A phenylalanine on a loop of the target sits at the centre of this site. The target is an HMA domain-containing protein from Caldilineaceae, and the binder is a helical minibinder of 92 residues. Every structure and binding effect described here is a computed prediction, not a measurement.

Target sequence: MPRREYHPPTIPGQHTVEEVIGKIKSMFGVHDVSVDQESGKLVVHVSSEEIHPGIDEALGHYGYLPGMGSQ

Starting binder: SNPYIEAFRKAQATGSGDEAAKVLIDKLKDQGVKVTEKKFYRVLAENGLSNLTPEEVVKKLSSTFKEAFSSSEAVFEAAVEKMAEMVEELNN

Predicted starting complex, target first:
Amino acid sequence: MPRREYHPPTIPGQHTVEEVIGKIKSMFGVHDVSVDQESGKLVVHVSSEEIHPGIDEALGHYGYLPGMGSQ
Amino acid sequence: SNPYIEAFRKAQATGSGDEAAKVLIDKLKDQGVKVTEKKFYRVLAENGLSNLTPEEVVKKLSSTFKEAFSSSEAVFEAAVEKMAEMVEELNN
């Protein structure tokens, strides 16, 4: 199952992590969204790689950026 | 009543985009549209819809008809009709 990690914003945003998870989990093809408690990263599992760019954009709105491994 | 609309509303109430996608895919298949999960997600990506919630997608697609709809059921059916059109274009 395709998976992508997202780094949290350096400066806390106006939205709780729970609000972000709820929004992203509601989007088409998002199977699961969890938080790595140690790093604060969001881990997103999706049904198809085709939706990754849309998820990247949505999470970018909240200040979450895809992992440093350029892909 | 329309079971697809009820299932879609339930998926929205639980915040499950995975279930919302399954409902729309099943609705399209029931109408005779040749669609797979991969094709459905490709249609969303190619039409700039992958960054939107299911509710936002339905509103956006229904608005392409330049018609004021009187009910949420009519809005849903219009959105499905537009989505069927986009899938059929991909099938060609």

That phenylalanine is target Phe28, and the starting binder surrounds it with Phe8, Ala20, Leu24, Phe40, Leu44, Pro54 and Val57. At the rim of this pocket, binder Gly17 forms a backbone hydrogen bond with target Lys25, and binder Asp18 hydrogen-bonds to target His31 and Ser47. Each round modifies the baseline, the best design so far. All swaps are in the binder.

## Round 1: the start of helix 4

Pro54Ser is predicted to strengthen binding. Proline rests against target Ser26 and Phe28 but has no backbone NH to donate. Serine keeps the Phe28 contact and makes a backbone hydrogen bond with Ser26, a plausible source of the gain. Elsewhere, binder Tyr41 reaches Phe28, binder Thr53 meets Ser26, and binder Glu56 forms a salt bridge with target Lys23, while binder Arg42 leaves target Glu50. Ser54 enters the baseline.

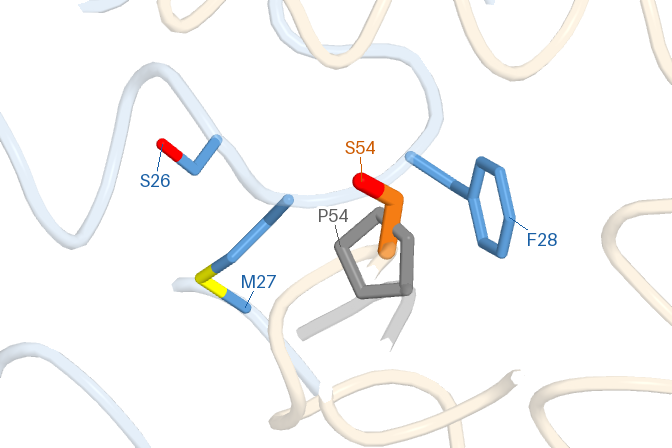
Pro54Ser, with the old side chain in gray, the new one in orange, and target Ser26, Met27 and Phe28 in blue. In every panel, a dashed line is a polar contact in that particular model; the discussion ignores those that don't recur across predictions.

## Round 2: helices 1 and 2

Phe8Gln + Gly17Arg + Asp18Glu + Ala21Tyr is predicted to be severely damaging. In the baseline, Phe8 and Ala21 touch target Phe28, Gly17 bonds to the target backbone at Lys25 and Gly29, and Asp18 engages target Val30, His31 and Ser47. The variant cannot be placed reliably. Larger side chains may crowd this close approach, but no single swap can be blamed, and none is kept.

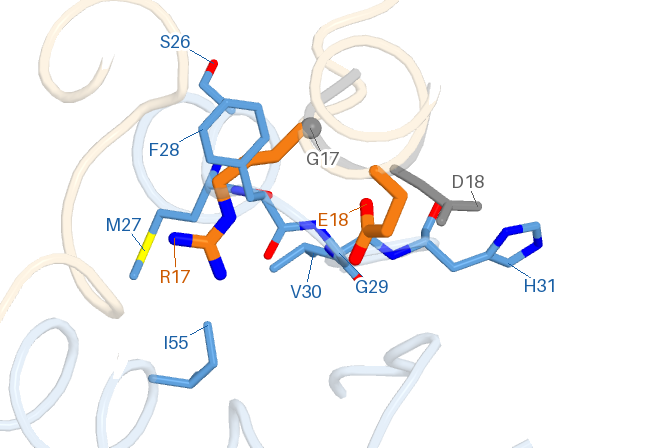
Gly17Arg and Asp18Glu, laid onto the earlier pose, near target Ser26 through His31.

## Round 3: helices 2 and 3

Ala21Val + Glu37Met + Tyr41Trp underperforms badly in silico and is dropped. Glu37 only grazes target Ser47, whereas Ala21 adjoins target Phe28, and Tyr41 spreads across target Phe28, Gly29, Ser47, Ser48, Glu50 and Ile51. Added bulk at either of these closer positions is a reasonable suspect, though there is no dependable model of the new contacts.

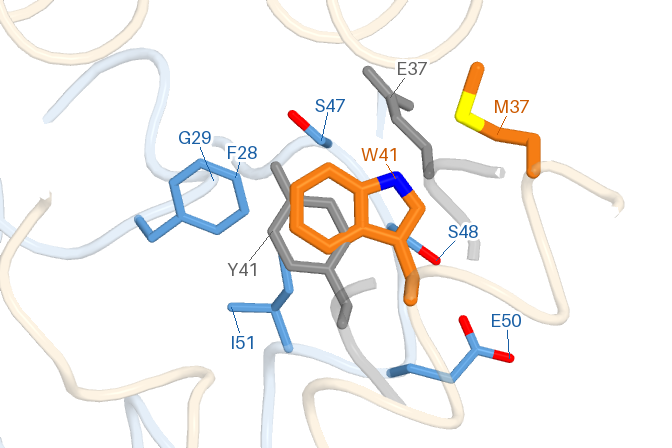
Tyr41Trp and Glu37Met with target Phe28, Gly29, Ser47, Ser48, Glu50 and Ile51.

## Round 4: around the target loop

Ala20Tyr + Leu52Phe + Ser54Asn is predicted to weaken binding sharply. Ala20 and Ser54 both flank target Phe28, and Leu52, in the loop before helix 4, brushes that ring and target Met27. Each replacement is larger, so together they may leave the ring too little room. How the variant would dock is unresolved, and the baseline stands.

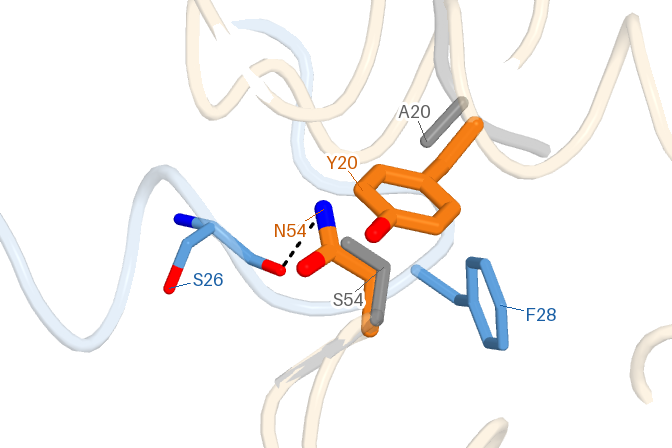
Ser54Asn and Ala20Tyr beside target Ser26 and Phe28.

## Round 5: tryptophan at position 41

Tyr41Trp alone is predicted to be highly damaging and is discarded. Tyrosine's broad contact, running from target Phe28 to Ile51, gives way to a complex with no trustworthy arrangement. The larger indole probably fits this surface poorly, despite being aromatic. This swap could account for round 3 by itself, although that does not clear the other two.

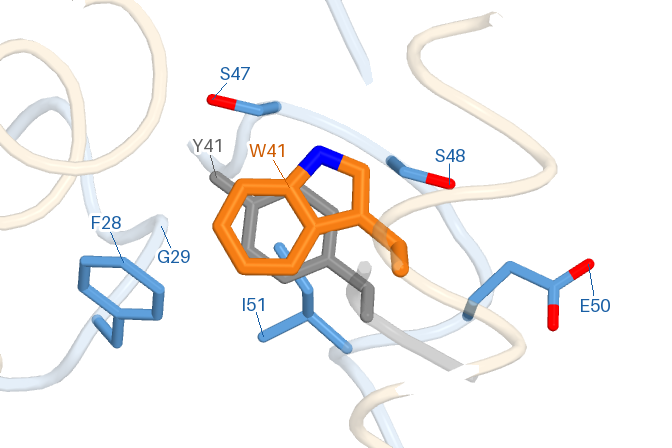
Tyr41Trp among target Phe28, Gly29, Ser47, Ser48, Glu50 and Ile51.

## Round 6: pocket wall and rim

Leu24Tyr + Thr53Arg + Ser54Gly is predicted to diminish binding. Tyr24 still touches target Phe28, and Arg53 keeps threonine's contacts with target Lys23 and Ser26 while adding a hydrogen bond to Ser26. Gly54 retains the backbone bond but loses Phe28, and the salt bridge from binder Glu56 to Lys23 disappears. These losses may outweigh the new bond. The baseline is unchanged.

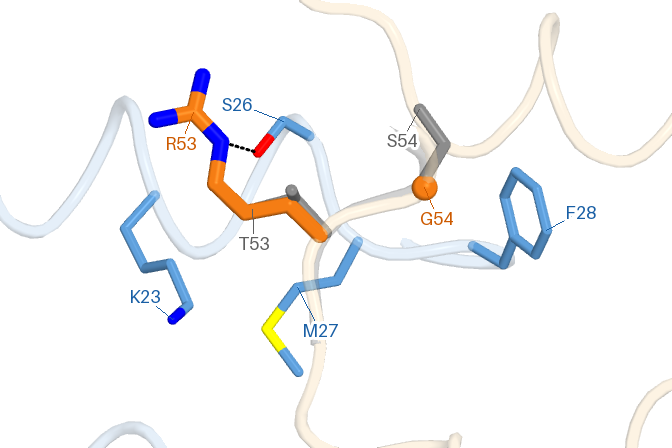
Thr53Arg and Ser54Gly with target Lys23, Ser26, Met27 and Phe28.

## Round 7: helices 3 and 5

Lys38Arg + Ala45Leu + Leu90Phe outperforms the baseline in silico. Lys38 and Ala45 scarcely reach target Glu50. Arg38 now lies against that glutamate, a suitable partner for its positive charge, and Leu45 extends to the nonpolar ring of target Pro53. Position 90 has no lasting target contact before or after. Fuller coverage by helix 3 is the likely benefit, though no swap is isolated. All three carry forward.

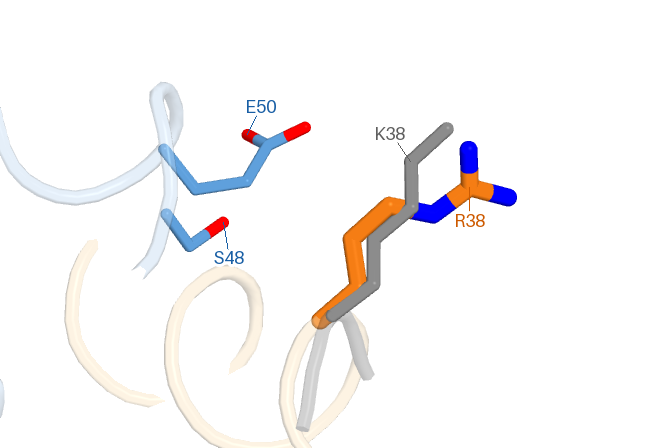
Lys38Arg next to target Ser48 and Glu50.

## Round 8: the polar rim

Gly17Asp + Asp18Ser + Leu52Tyr + Glu56Arg is predicted to diminish binding greatly and is set aside. The set alters the Gly17 and Asp18 pair that bonds to the target backbone, enlarges Leu52 near target Met27, and puts a positive charge where Glu56 pairs with target Lys23. Disrupted hydrogen bonds and charge repulsion are both plausible, but the modelled placement is too uncertain to tell.

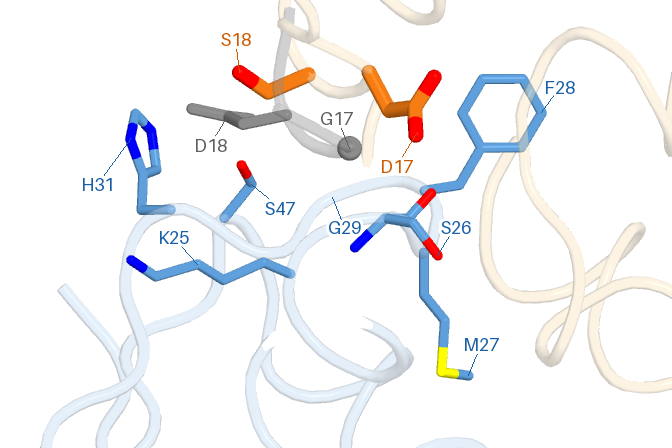
Gly17Asp and Asp18Ser with target Lys25 through Gly29, His31 and Ser47.

## Round 9: phenylalanine at position 44

Leu44Phe underperforms by a wide margin in silico. Leucine on helix 3 directly contacts target Phe28, and with phenylalanine there, no convincing complex emerges. A rigid ring in the pocket wall may occupy space that the target's own ring needs. Leu44 stays.

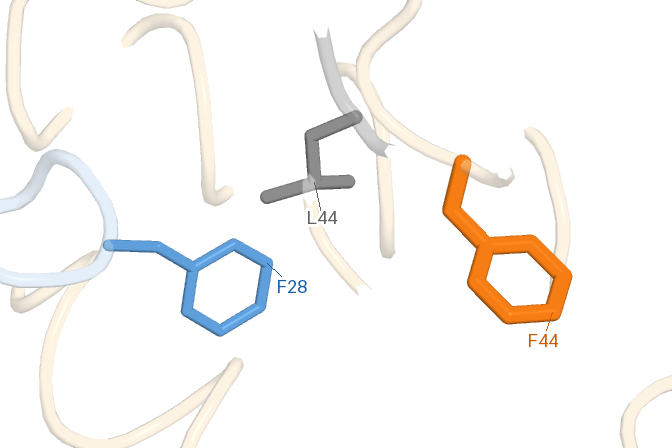
Leu44Phe, laid onto the earlier pose, beside target Phe28.

## Round 10: farther along helix 4

Ser62Ala is predicted to weaken binding markedly. Neither residue contacts the target consistently, yet binder Gly17 loses its bond to target Gly29, and binder Asn51 and Thr53 lose their respective contacts with target Glu57 and Ser26. The effect appears indirect, and the contacts do not reveal its cause. The baseline keeps serine.

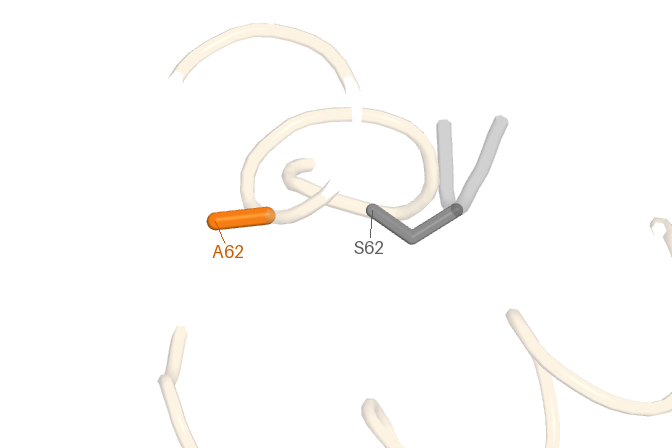
Ser62Ala, with the old binder laid onto the new pose and no target residue close enough to draw.

## Round 11: leucine at position 54

Ser54Leu is predicted to be very damaging. In the current baseline, serine bonds to the backbone of target Ser26 through both its own backbone and its hydroxyl. Leucine keeps the first bond and touches target Ser26 and Phe28, but cannot supply the second. A small polar side chain seems to suit this spot better than added hydrophobic bulk, and Ser54 remains.

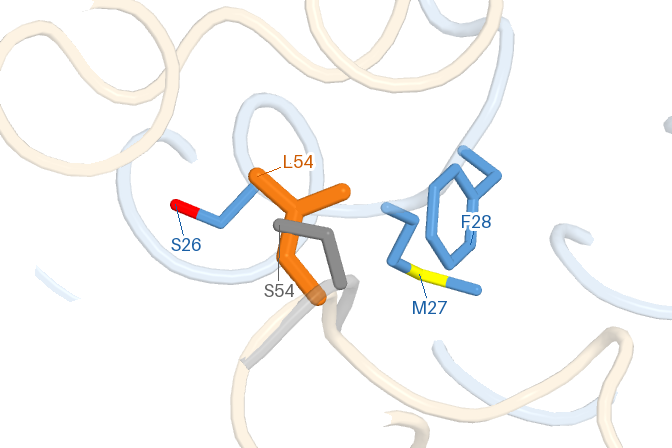
Ser54Leu against target Ser26, Met27 and Phe28.

## Round 12: the pocket and beyond

Leu24Val + Lys29Arg + Lys39Thr + Ser72Asp is predicted to boost binding. The shorter Val24 maintains leucine's contact with target Phe28, while binder Phe8 no longer touches the ring. The other swapped positions have no persistent contact with the target in either design. Adjusted pocket packing or a more negative binder surface might help, but the contacts offer no clear explanation. All four swaps join the baseline.

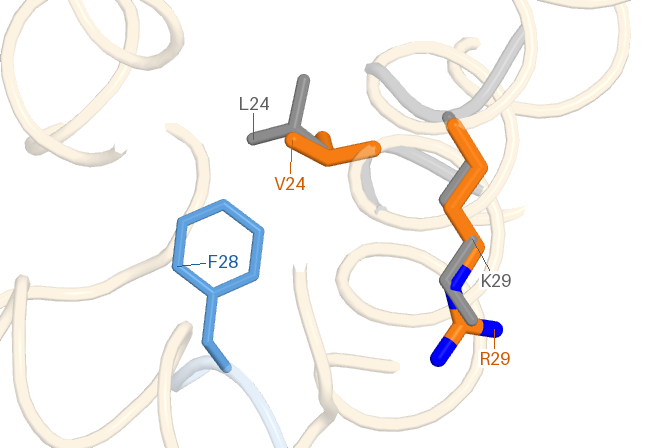
Leu24Val and Lys29Arg with target Phe28.

## Round 13: the pocket and its edges

Gly15Asn + Ala20Gln + Ala21Lys + Leu45Met underperforms heavily in silico and is not adopted. In the baseline, Gly15 skims target Lys25 and Ser26, both alanines sit against target Phe28, and Leu45 meets target Pro53. The variant has no well-defined docking position. Long polar side chains beside the ring are the likeliest problem, although the other swaps may contribute.

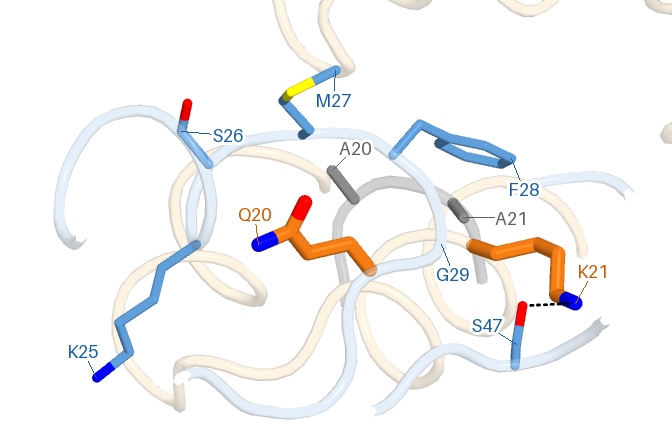
Ala20Gln and Ala21Lys near target Lys25 through Gly29 and Ser47.

## Round 14: from helix 3 to helix 4

Leu45Ile + Ser50Met + Glu56Asp is predicted to weaken binding substantially. Ile45 contacts target Glu50 in place of Pro53. Met50 settles on target Ile51, where serine only brushed target Met27, Gly54 and Ile55. Asp56 keeps its charge but loses the salt bridge to target Lys23, presumably because it is shorter. Shape and reach may matter even in conservative swaps. The baseline holds.

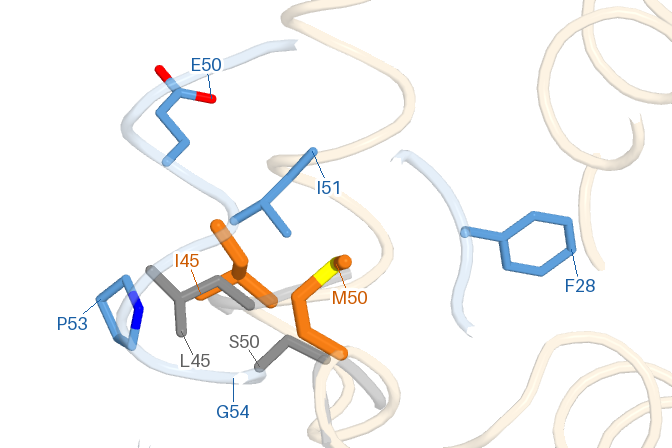
Ser50Met and Leu45Ile with target Phe28, Glu50, Ile51, Pro53 and Gly54.

## Round 15: glutamate at position 41

Tyr41Glu is predicted to be severely damaging. Tyrosine covers target Phe28, Gly29, Ser48 and Ile51, whereas glutamate finds no stable partner on the target. A carboxylate probably matches this partly nonpolar patch poorly, particularly with target Glu50 nearby. Tyr41 is retained.

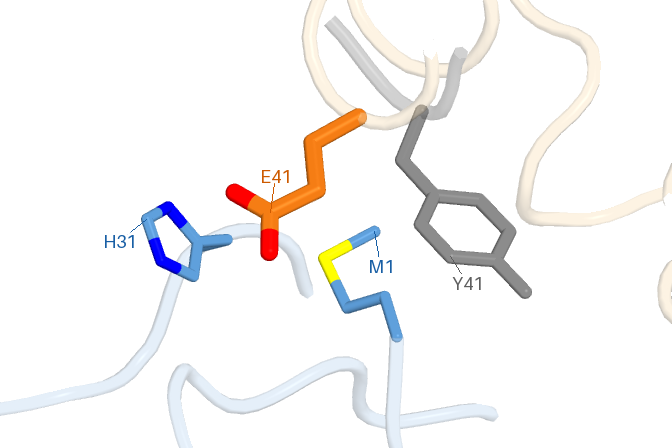
Tyr41Glu, with the old binder laid onto the new pose and target Met1 and His31 drawn.

## Round 16: loops and neighbouring helices

Gly15Trp + Tyr41Arg + Ser50Trp + Ser54Tyr greatly underperforms in silico. Trp15 hardly reaches target Lys25, and Trp50 lies on target Gly54. Arg41 gains a salt bridge with target Glu50 but gives up target Phe28 and Gly29, while Tyr54 lacks serine's side-chain bond to target Ser26. Binder Arg38 and Leu45 also lose their packing against target Glu50 and Pro53. The new contacts apparently cannot replace the old ones, and none of the swaps is kept.

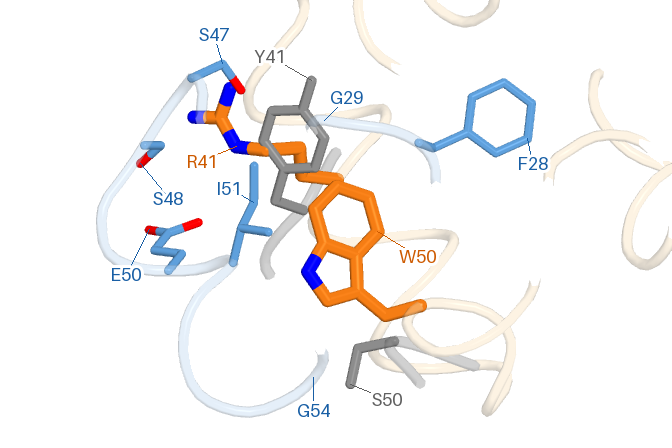
Tyr41Arg and Ser50Trp with target Phe28, Gly29, Ser48, Glu50, Ile51 and Gly54.

## The resulting design

The best design is the baseline from round 12, which far outperforms the starting binder in silico. It carries Leu24Val + Lys29Arg + Lys38Arg + Lys39Thr + Ala45Leu + Pro54Ser + Ser72Asp + Leu90Phe.

Final binder: SNPYIEAFRKAQATGSGDEAAKVVIDKLRDQGVKVTERTFYRVLLENGLSNLTSEEVVKKLSSTFKEAFSSDEAVFEAAVEKMAEMVEEFNN

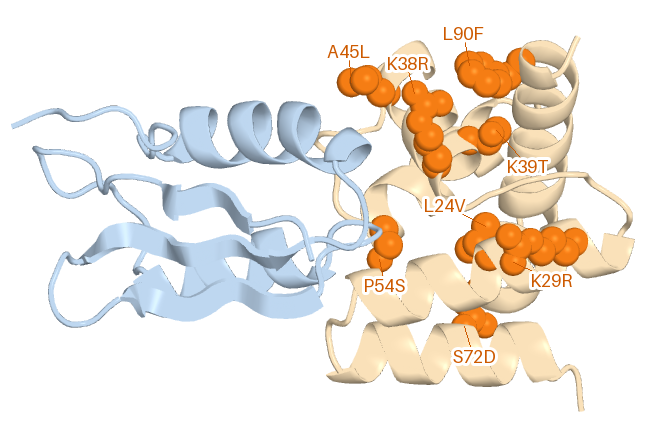
The whole final complex, with the target in pale blue, the binder in pale orange, and side chains that differ from the start as orange spheres.

The predictions favor a close-fitting, mostly nonpolar pocket for target Phe28. It uses small residues at binder positions 20 and 21, aliphatic ones at 24, 44 and 57, and the rings of Phe40 and Tyr41. Single swaps support tyrosine over tryptophan or glutamate at 41, and leucine over phenylalanine at 44. The case for the alanines rests on combined swaps.

Around the pocket, the predictions favor hydrogen bonds to the target backbone from binder Gly17, Asp18 and Ser54. Position 54 has the clearest evidence, with serine preferred to both proline and leucine. Farther out, binder Glu56 pairs with target Lys23, binder Arg38 and Arg42 form salt bridges with target Glu50, and binder Leu45 covers target Pro53, although none of these is tested alone.

The changes to avoid, on these predictions, are added bulk or charge in the pocket, loss of the serine at 54, and probably a shorter or oppositely charged residue at 56. Binder Ser62 is also worth keeping, since alanine there is predicted to weaken binding greatly even without a direct contact.